# Refining an antibody Fv against Arabidopsis DJ1C

The target was protein DJ-1 homolog C (DJ1C) from Arabidopsis thaliana.

Target sequence (residues written without a prefix): KKVLVPIGYGTEEIEAVVLVDVLRRAGADVTVASVEQKLEVEGSSGTRLLADVLISKCADQVYDLVALPGGMPGAVRLRDCEILEKIMKRQAEDKRLYGAISMAPAITLLPWGLLTRKRTTGHPAFFGKLPTFWAVKTNIQISGELTTSRGPGTSFQFALSLAEQLF

Starting Fv (heavy chain H: and light chain L:, each numbered sequentially): VH: EVQLVQSGAEVKKPGASVKVSCKASGYTFTDYYIHWVRQAPGQGLEWIGGINPDTGYTVYRRKFQGRVTMTADTSTSTVYMELSSLRSEDTAVYYCARDYYEGMDVWGQGTLVTVSS VL: DVQVTQSPSSLSASVGDRVTITCRSSQSLVDSTGDTYLSWYLHKPGKAPQLLIYEVSNRFSGVPDRFSGSGSGTDFTLTISSLQPEDFATYYCMQYIQFPYTFGQGTKVEIK

Predicted complex (target, then binder):
């Protein structure tokens, strides 16, 4: 099972690392991709993270799961990456799994138009930016191929839910 | 068995209000959205609005805005729709229906509301 | 608001006939994920509406195989491959891509 975890400047370290660690321990082939111009990126709390590849190397790959960590400005860096946007739209269109935690649902997925009628949760501070009728306050929410979760405190639950869906 | 059971028929005069209840059973109440749809005599189906029972947030069709209020009571698994300033054209059968991704899959039995002078 | 229009408004058919009902939307019902939000309902006098088809072509649980949906974008079709006596009803399409949800005007199917 192939998994993409993109990261950028200001990515939330707990969310990214828990995703990668849990999914690799479950047996997934996880690629960590930088949306920046270099492999080393600084997370939201100052941790230096080293990606496996640049996102440009992922453009034509097919993933069984694409999972987005949050963080500020990490979620904005992901949102503004045109290559990642194309990967995610193809992921959703092909009915393959995708996920977003914390700020990523509201900051990254919503502008891409990926939340139509999606029952979605997200970071409490950004809850009001989600599509209001559809948004829910659960810790983990599965809505078709999309899984969403709230923040660093739900990172293990989020990763485990994705692993269960993959395998 | 999943069910939505509505309150009984109502007869009202113009200008009055009506409150119709919709009691859910057989599933987790806050996991589904509830919508209200009506059918006036000789007419098709008309969506009125809906409620998210998890948050209490509502959405209403514009023509009902200001006259309709939907509420949910999670302790009794019941949704209410109140329609005020009734007119004769509000005479209809009113249905509640739960909504998940598949659309409105389970419907209440309907409540006839008759508005006559 | 999104409008949906059905054709025909009514029809008469015999048991065993193939029946086709069309629904046209004033705008695309496809979202950025490629999902299309058009459903079909059956409504008999004195009963609540029943869901038949969701997302254009997915048959709801318990709905007989003779009911099928197809279409794309703005043009949609409900087909009953072999009409049965119990299929006498009014059929509605509904768009649910955005609020307000809107129904077609209905197609009344009468058995000869």
């Amino acid at each position: 099972k192939k998994v993409l975890v993109p990261i950028g400047y200001g990515t939330e370290e707990i969310e990214a690392v828990v995703l990668v660690d849990v999914l690799r321990r479950a047996g997934a082939d996880v690629t960590v991709a930088s949306v920046e111009q270099k492999l080393e990126v600084e997370g939201s709390s100052g941790t230096r993270l080293l990606a496996d590849v640049l996102i440009s190397k992922c453009a034509d790959q097919v993933y069984d799961l694409v999972a987005l960590p949050g963080g500020m400005p990490g979620a904005v860096r992901l949102r503004d990456c045109e290559i990642l946007e194309k990967i995610m739209k193809r992921q959703a269109e092909d009915k393959r799994l995708y996920g977003a935690i914390s700020m990523a649902p509201a900051i990254t997925l919503l502008p891409w138009g990926l939340l139509t009628r999606k029952r979605t949760t997200g970071h409490p501070a950004f809850f009001g930016k989600l599509p209001t009728f559809w948004a829910v306050k659960t810790n983990i929410q599965i809505s078709g191929e999309l899984t969403t979760s709230r923040g660093p405190g739900t990172s293990f639950q989020f990763a485990l839910s994705l692993a269960e869906q993959l395998f | 068995e999943v069910q939505l059971v509505q309150s009984g028929a109502e007869v009202k005069k113009p200008g009055a209000s009506v409150k119709v209840s919709c009691k859910a059973s057989g599933y987790t109440f806050t996991d589904y959205y509830i919508h209200w749809v009506r059918q006036a005599p000789g007419q098709g189906l008309e969506w009125i609005g809906g409620i998210n029972p998890d948050t209490g947030y509502t959405v209403y069709r514009r023509k009902f805005q200001g006259r309709v209020t939907m509420t949910a009571d999670t302790s009794t698994s019941t949704v209410y729709m109140e329609l005020s300033s009734l007119r004769s054209e509000d005479t209809a059968v009113y249905y509640c229906a739960r909504d998940y991704y598949e659309g409105m899959d389970v419907w209440g039995q309907g409540t006839l509301v008759t508005v006559s002078s | 608001d999104v409008q949906v229009t059905q054709s025909p408004s009514s029809l008469s058919a015999s048991v065993g006939d193939r029946v086709t009902i069309t629904c046209r939307s004033s705008q695309s019902l496809v979202d950025s994920t490629g999902d299309t939000y058009l459903s079909w309902y059956l409504h008999k006098p004195g009963k609540a509406p029943q869901l038949l088809i969701y997302e254009v072509s997915n048959r709801f649980s318990g709905v007989p195989d003779r009911f099928s949906g197809s279409g794309s974008g703005t043009d949609f079709t409900l087909t009953i491959s072999s009409l049965q006596p119990e299929d006498f009803a009014t059929y509605y399409c509904m768009q649910y891509i955005q609020f307000p949800y809107t129904f077609g005007q209905g197609t009344k199917v009468e058995i000869k």

All structures were predicted, and all effects on binding were computed from the modelled interfaces rather than measured.

## The rim and the Phe133 patch

Trial 1 changed H:Tyr57 to Asn, H:Tyr101 to Thr and L:Thr33 to Ser, and scored level with the starting design, which remained the template. H:Asn57 gave up the ring's contact with Phe133 but stayed against Thr132 and hydrogen-bonded to its backbone. L:Ser33, a methyl group smaller, kept Ala92 and lost Leu114. Either residue at H:101 only grazed Arg117.

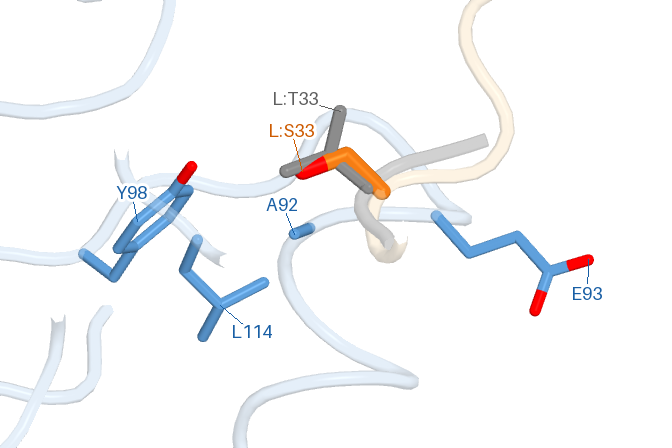
L:Thr33 to Ser beside Ala92 and Leu114, with the old side chain gray, the new one orange and target residues blue. Only one of the repeated predictions is pictured each time, with dashes for its possible hydrogen bonds; a bond that most other predictions lack is treated as absent in the text.

Trial 2 made only H:Tyr101 to Thr and L:Thr33 to Ser, a pair predicted to be tolerated but not kept. The serine again lost Leu114, this time making a main-chain hydrogen bond with Glu93, while H:Asp54 let go of Val136 and Lys137. These edges seemed able to absorb small rearrangements.

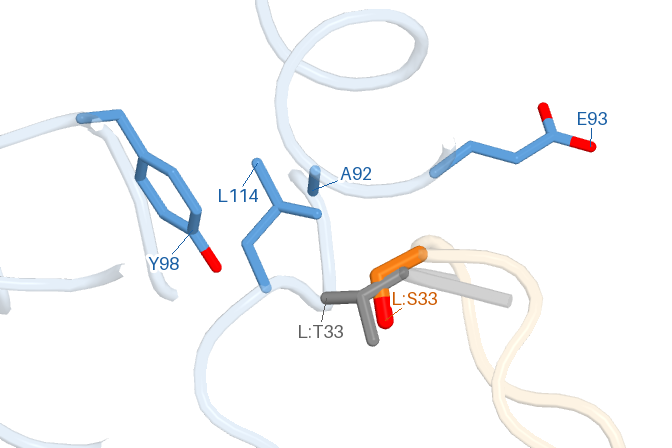
L:Thr33 to Ser, with Ala92, Glu93 and Leu114.

Trial 3 combined H:Tyr57 to Asn, H:Tyr101 to Thr, H:Met104 to Phe, H:Val106 to Tyr and L:Phe99 to Trp. It ranked slightly better and became the template. H:Asn57 again bonded to the Thr132 backbone, and L:Trp99 lay against Phe133 and Trp134 as the phenylalanine had. None of the new CDR-H3 residues touched the target consistently, and the gain could not be assigned to any one change.

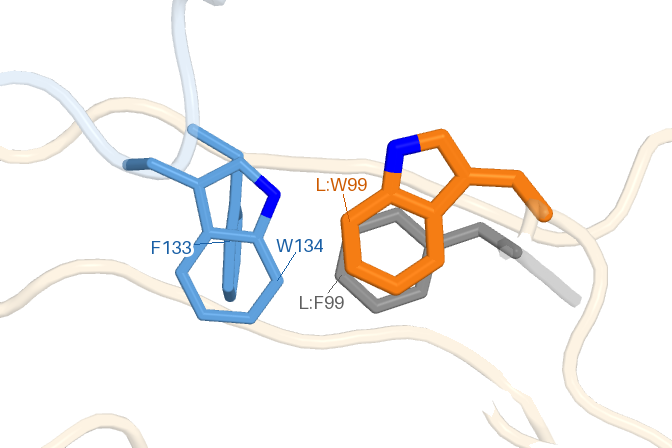
L:Phe99 to Trp against Phe133 and Trp134.

In trial 4, H:Asn52 to Gly was computed to be neutral, leaving the template as it was. Removing the amide cost hydrogen bonds to the backbone of Phe133 and Ala135, and CDR-H1 lost some bonds to Arg119 and Trp134. New contacts may have compensated: H:Asp54 formed a salt bridge with Arg119, H:Tyr33 leaned on that arginine, and H:Thr55 met Val136.

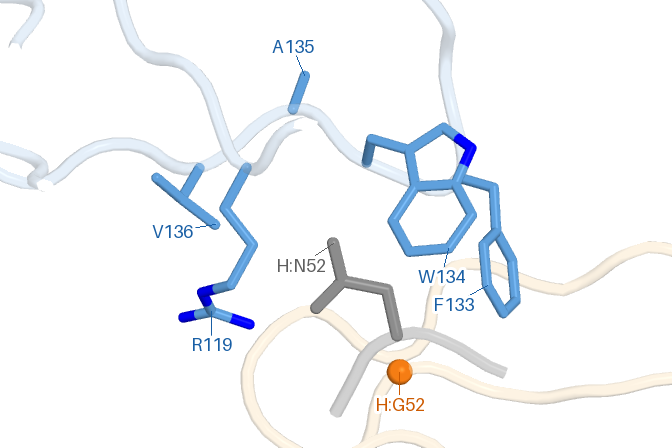
H:Asn52 to Gly near Arg119, Phe133 and Ala135.

## Arg117 and the surfaces on either side

Trial 5, H:Tyr32 to Gln with H:Asp99 to Gln, scored far below the template. Position H:32 only brushed Arg119 before and after. H:Asp99, however, had formed a salt bridge with Arg117, and the neutral glutamine rested on Trp134 instead. Hydrogen bonds from the H:Tyr100 backbone to Arg117 and from H:Tyr33 to Arg119 also disappeared. Losing the charge pair was the likeliest cause, though it was not isolated.

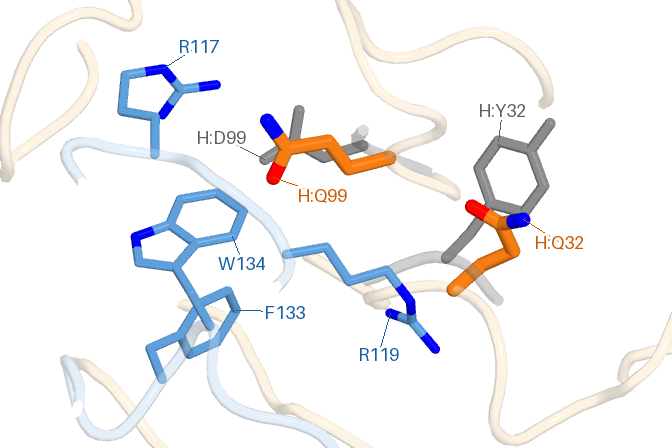
H:Asp99 to Gln and H:Tyr32 to Gln, with Arg117, Arg119 and Trp134.

Trial 6 changed H:Val59 to Ile and returned L:Trp99 to Phe; it ranked about the same and was not kept. Both positions still touched Phe133, and L:Phe99 retained Trp134, suggesting that this aromatic patch accepted hydrophobic partners of somewhat different sizes.

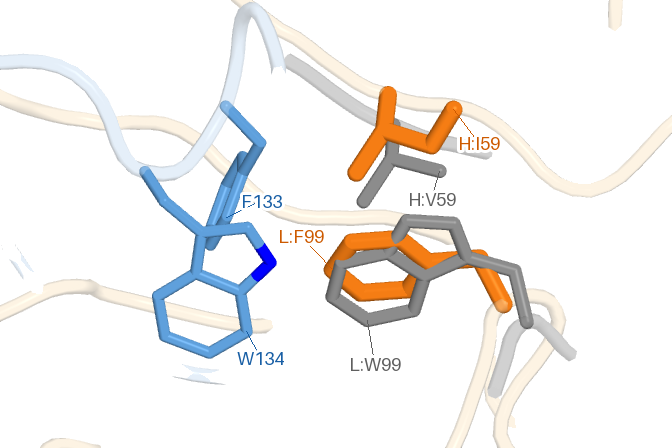
L:Trp99 to Phe and H:Val59 to Ile around Phe133 and Trp134.

Trial 7 paired L:Ser32 to Asn with L:Trp99 to Phe, was predicted to be slightly advantageous, and became the template. The longer asparagine reached Lys89, stayed against Gly113 and kept the hydrogen bond to the Trp112 backbone, though not the one to Gly113. L:Phe99 held the same aromatic partners, and H:Tyr100 lost a bond to Ser143. The added reach may have helped, but the asparagine was never introduced alone.

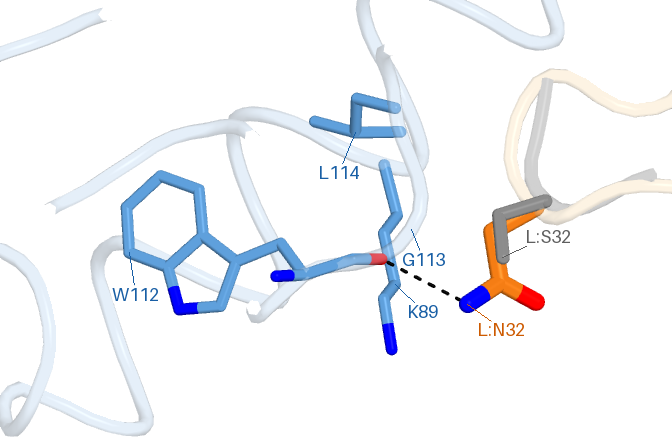
L:Ser32 to Asn beside Lys89, Trp112 and Gly113.

Trial 8 introduced H:Val59 to Ile, H:Thr101 to Pro and L:Phe99 to Trp, and scored level with the template, which stood. Packing on the aromatic patch persisted, and the proline only skimmed Arg117. Arg119 gained contacts, including a salt bridge from H:Asp31. These were perhaps offset by losses: the H:Tyr100 backbone released Arg117, L:Asn32 left Lys89, and L:Tyr37 left Thr116.

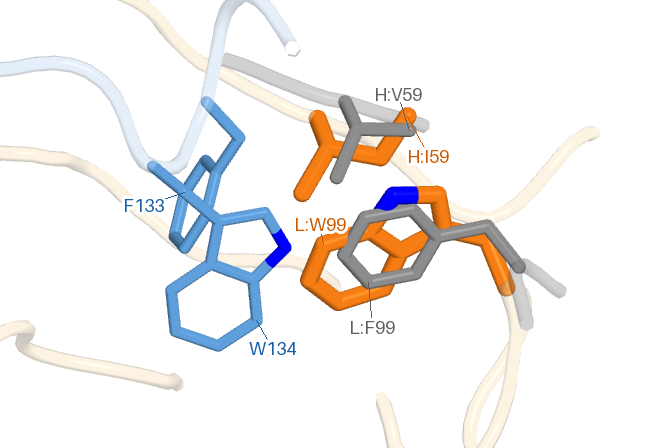
L:Phe99 to Trp and H:Val59 to Ile, with Phe133 and Trp134.

In trial 9, H:Asp99 to Tyr and L:Asn32 to Tyr were together computed to be strongly unfavorable. L:Tyr32 traded the Trp112 backbone bond for one to Lys89. H:Tyr99 settled on Trp134, and Arg117 lost both its heavy-chain salt bridge and its bond to the H:Tyr100 backbone, pairing with L:Asp31 instead. The parallel with trial 5 suggested that Arg117 needed a carboxylate at H:99 specifically, although both trials carried a second change.

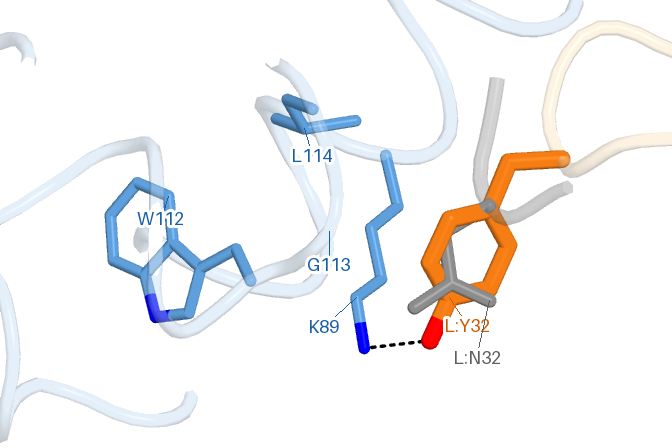
L:Asn32 to Tyr near Lys89, Trp112 and Gly113.

Trial 10, H:Thr30 to Asp with L:Asn32 to Ser, ranked slightly worse. H:30 bonded to Arg119 through its backbone, so that contact survived the new side chain. L:Ser32 kept only its packing against Gly113, losing Lys89 and Trp112. This fitted a mild preference for asparagine without excluding a cost from the aspartate.

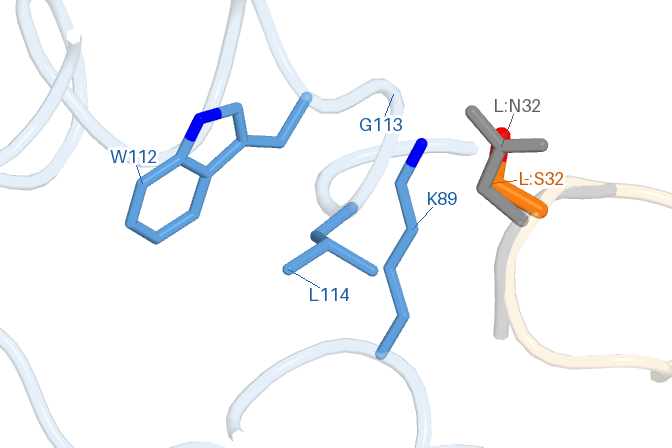
L:Asn32 to Ser, with Lys89, Trp112 and Gly113.

Trial 11 made H:Val59 to Ile alone, which was predicted to be tolerated and was not carried forward. Either side chain sat against Phe133, and the extra carbon found no new partner.

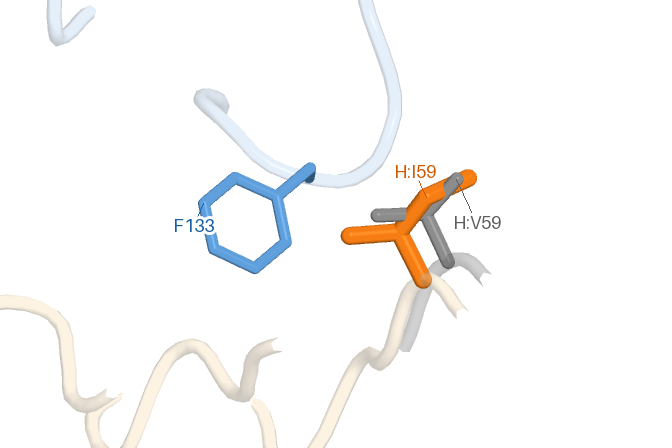
H:Val59 to Ile against Phe133.

## The target loop from Leu114 to Lys118

In trial 12, H:Thr101 to Pro alone scored above the template and replaced it. The threonine had made no lasting contact, whereas the proline's backbone took over the Arg117 hydrogen bond from H:Tyr100, which regained Ser143. Proline restricts the main chain and may have held its carbonyl toward the arginine. The same change had brought neither this bond nor a gain in trial 8, so its benefit appeared to depend on the surrounding residues.

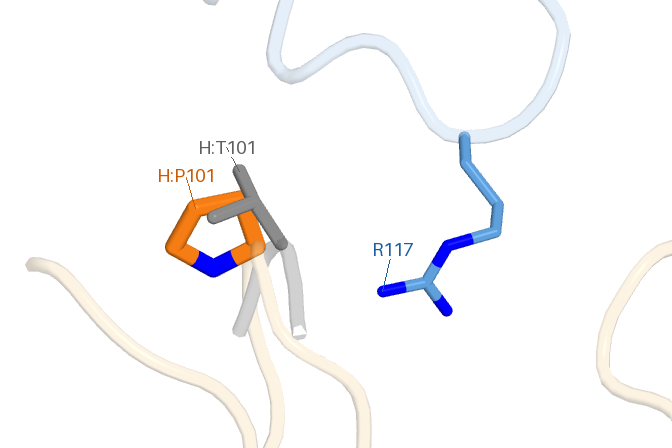
H:Thr101 to Pro beside Arg117.

Trial 13 changed L:Thr33 to Arg, which was computed to be favorable and joined the template. The arginine preserved packing with Ala92 and Leu114 and extended it to Lys118. It also hydrogen-bonded to the backbone of Leu114 and Thr116 and formed a salt bridge with Glu145. A long aliphatic stem ending in a guanidinium suited this mix of nonpolar surface and oxygen acceptors, apparently enough to outweigh the nearby positive charges of Lys95 and Lys118.

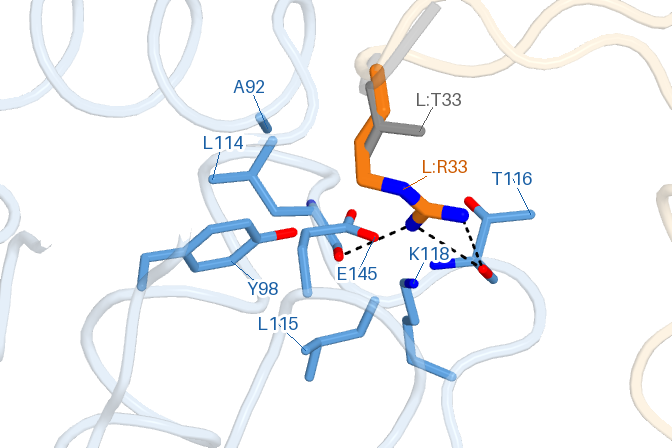
L:Thr33 to Arg among Ala92, Leu114, Thr116, Lys118 and Glu145.

Trial 14, L:Tyr96 to Trp, was predicted to be damaging. Both rings lay against Arg117, but with tryptophan the bond from the H:Pro101 backbone to that arginine vanished. The bulkier indole probably disturbed the fit around Arg117, and new contacts with Lys89, Thr116 and Arg119 did not make up for it.

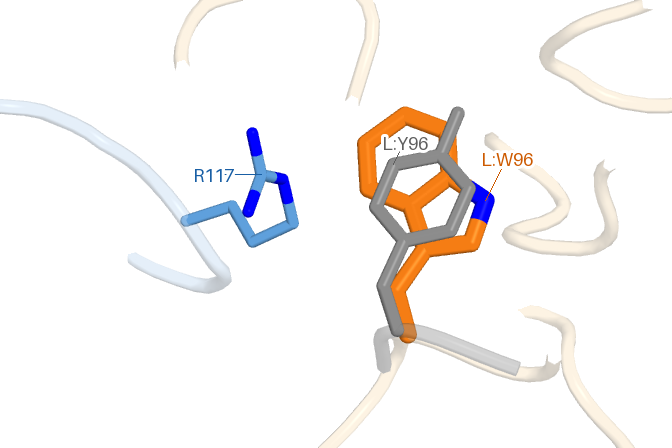
L:Tyr96 to Trp against Arg117.

Trial 15 combined H:Pro101 to Asp, L:Asn32 to Ser and L:Arg33 to Thr, and ranked far worse. Despite its charge, H:Asp101 hardly met Arg117, whose backbone partner reverted to H:Tyr100. L:Thr33 retained only Ala92 and Leu114, while L:Ser32 matched the asparagine's contacts. Heavy-chain bonds to Arg119 and Ser143 were also lost. Undoing both the proline and the arginine plausibly explained the drop, in unknown shares.

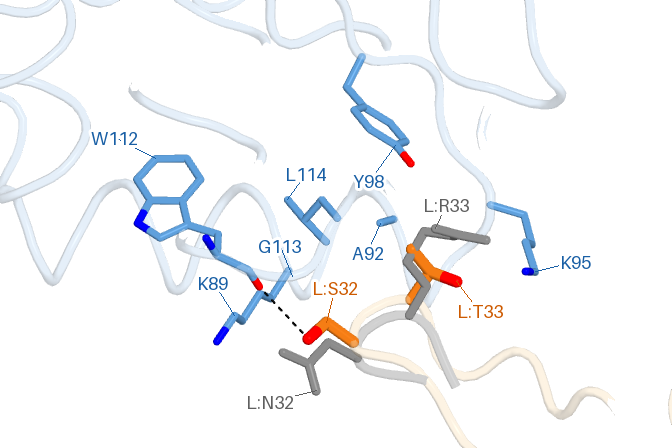
L:Arg33 to Thr and L:Asn32 to Ser near Ala92, Trp112, Gly113 and Leu114.

Trial 16 changed H:Val59 to Ile, H:Pro101 to Thr and L:Arg33 to Gln, and scored far below the template. The glutamine kept Ala92 and Leu114 and hydrogen-bonded to Tyr98, Lys118 and the Thr116 backbone, but could not form the Glu145 salt bridge. H:Thr101 lacked the proline's bond to Arg117. Since H:Ile59 still touched Phe133 and had been neutral alone, the other two changes were the likelier causes.

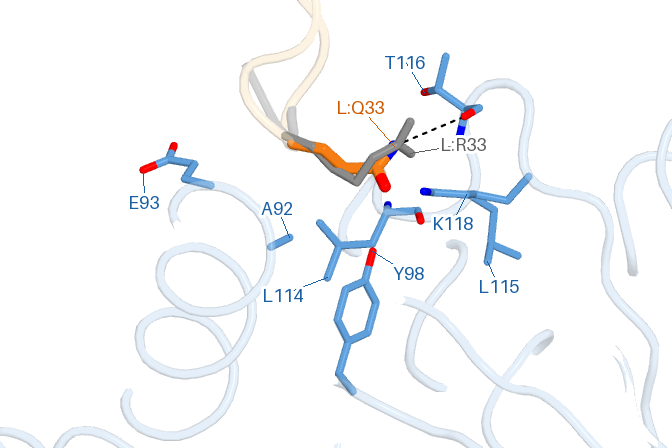
L:Arg33 to Gln, with Tyr98, Leu114, Thr116 and Lys118.

In trial 17, H:Pro101 to Tyr, L:Asn32 to Ser and L:Arg33 to Thr were predicted to be severely damaging. H:Tyr101 bonded to Ser143 and the Gly144 backbone instead of Arg117, while H:Tyr100 gave up Ser143 and returned to Arg117. L:Ser32 kept the existing contacts, but L:Thr33 again lacked the arginine's polar network. The tyrosine's new bonds evidently could not cover the combined losses.

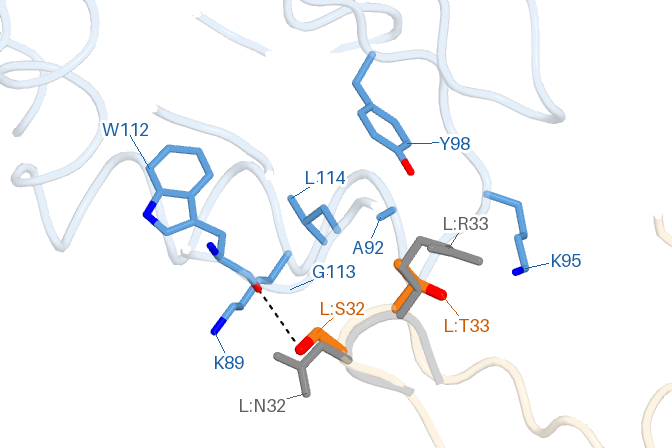
L:Arg33 to Thr and L:Asn32 to Ser, with Ala92, Trp112, Gly113 and Leu114.

## The whole interface

The best design was the template from trial 13, which ranked far better than the start and had a confidently predicted interface. It carried H:Asn57, H:Pro101, H:Phe104, H:Tyr106, L:Asn32 and L:Arg33.

Final Fv: VH: EVQLVQSGAEVKKPGASVKVSCKASGYTFTDYYIHWVRQAPGQGLEWIGGINPDTGNTVYRRKFQGRVTMTADTSTSTVYMELSSLRSEDTAVYYCARDYPEGFDYWGQGTLVTVSS VL: DVQVTQSPSSLSASVGDRVTITCRSSQSLVDNRGDTYLSWYLHKPGKAPQLLIYEVSNRFSGVPDRFSGSGSGTDFTLTISSLQPEDFATYYCMQYIQFPYTFGQGTKVEIK

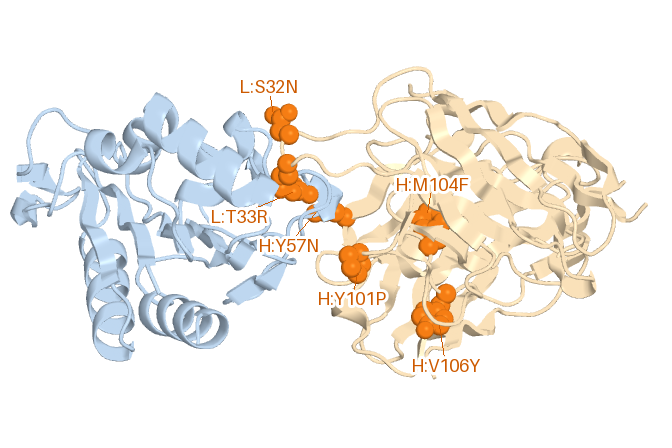
The final complex, with the target pale blue, the binder pale orange and side chains that differ from the start as orange spheres.

The predictions favored a binder that closely surrounded the target's Arg117, with a carboxylate at H:99, a proline presenting its carbonyl at H:101, and tyrosines at L:37, L:96 and L:101. Along the same target loop, they favored arginine at L:33, long enough to pack past Leu114 and reach both backbone acceptors and Glu145. Asparagine at L:32 was a weaker, less certain preference.

Phe133 and Trp134 were covered by H:Tyr33, with H:His35 alongside, neither of which was varied. This patch accepted valine or isoleucine at H:59 and phenylalanine or tryptophan at L:99, with no clear reward for extra bulk. The predictions argued against tryptophan at L:96 and, from combined changes, against neutralizing H:Asp99 or giving up H:Pro101 and L:Arg33 together.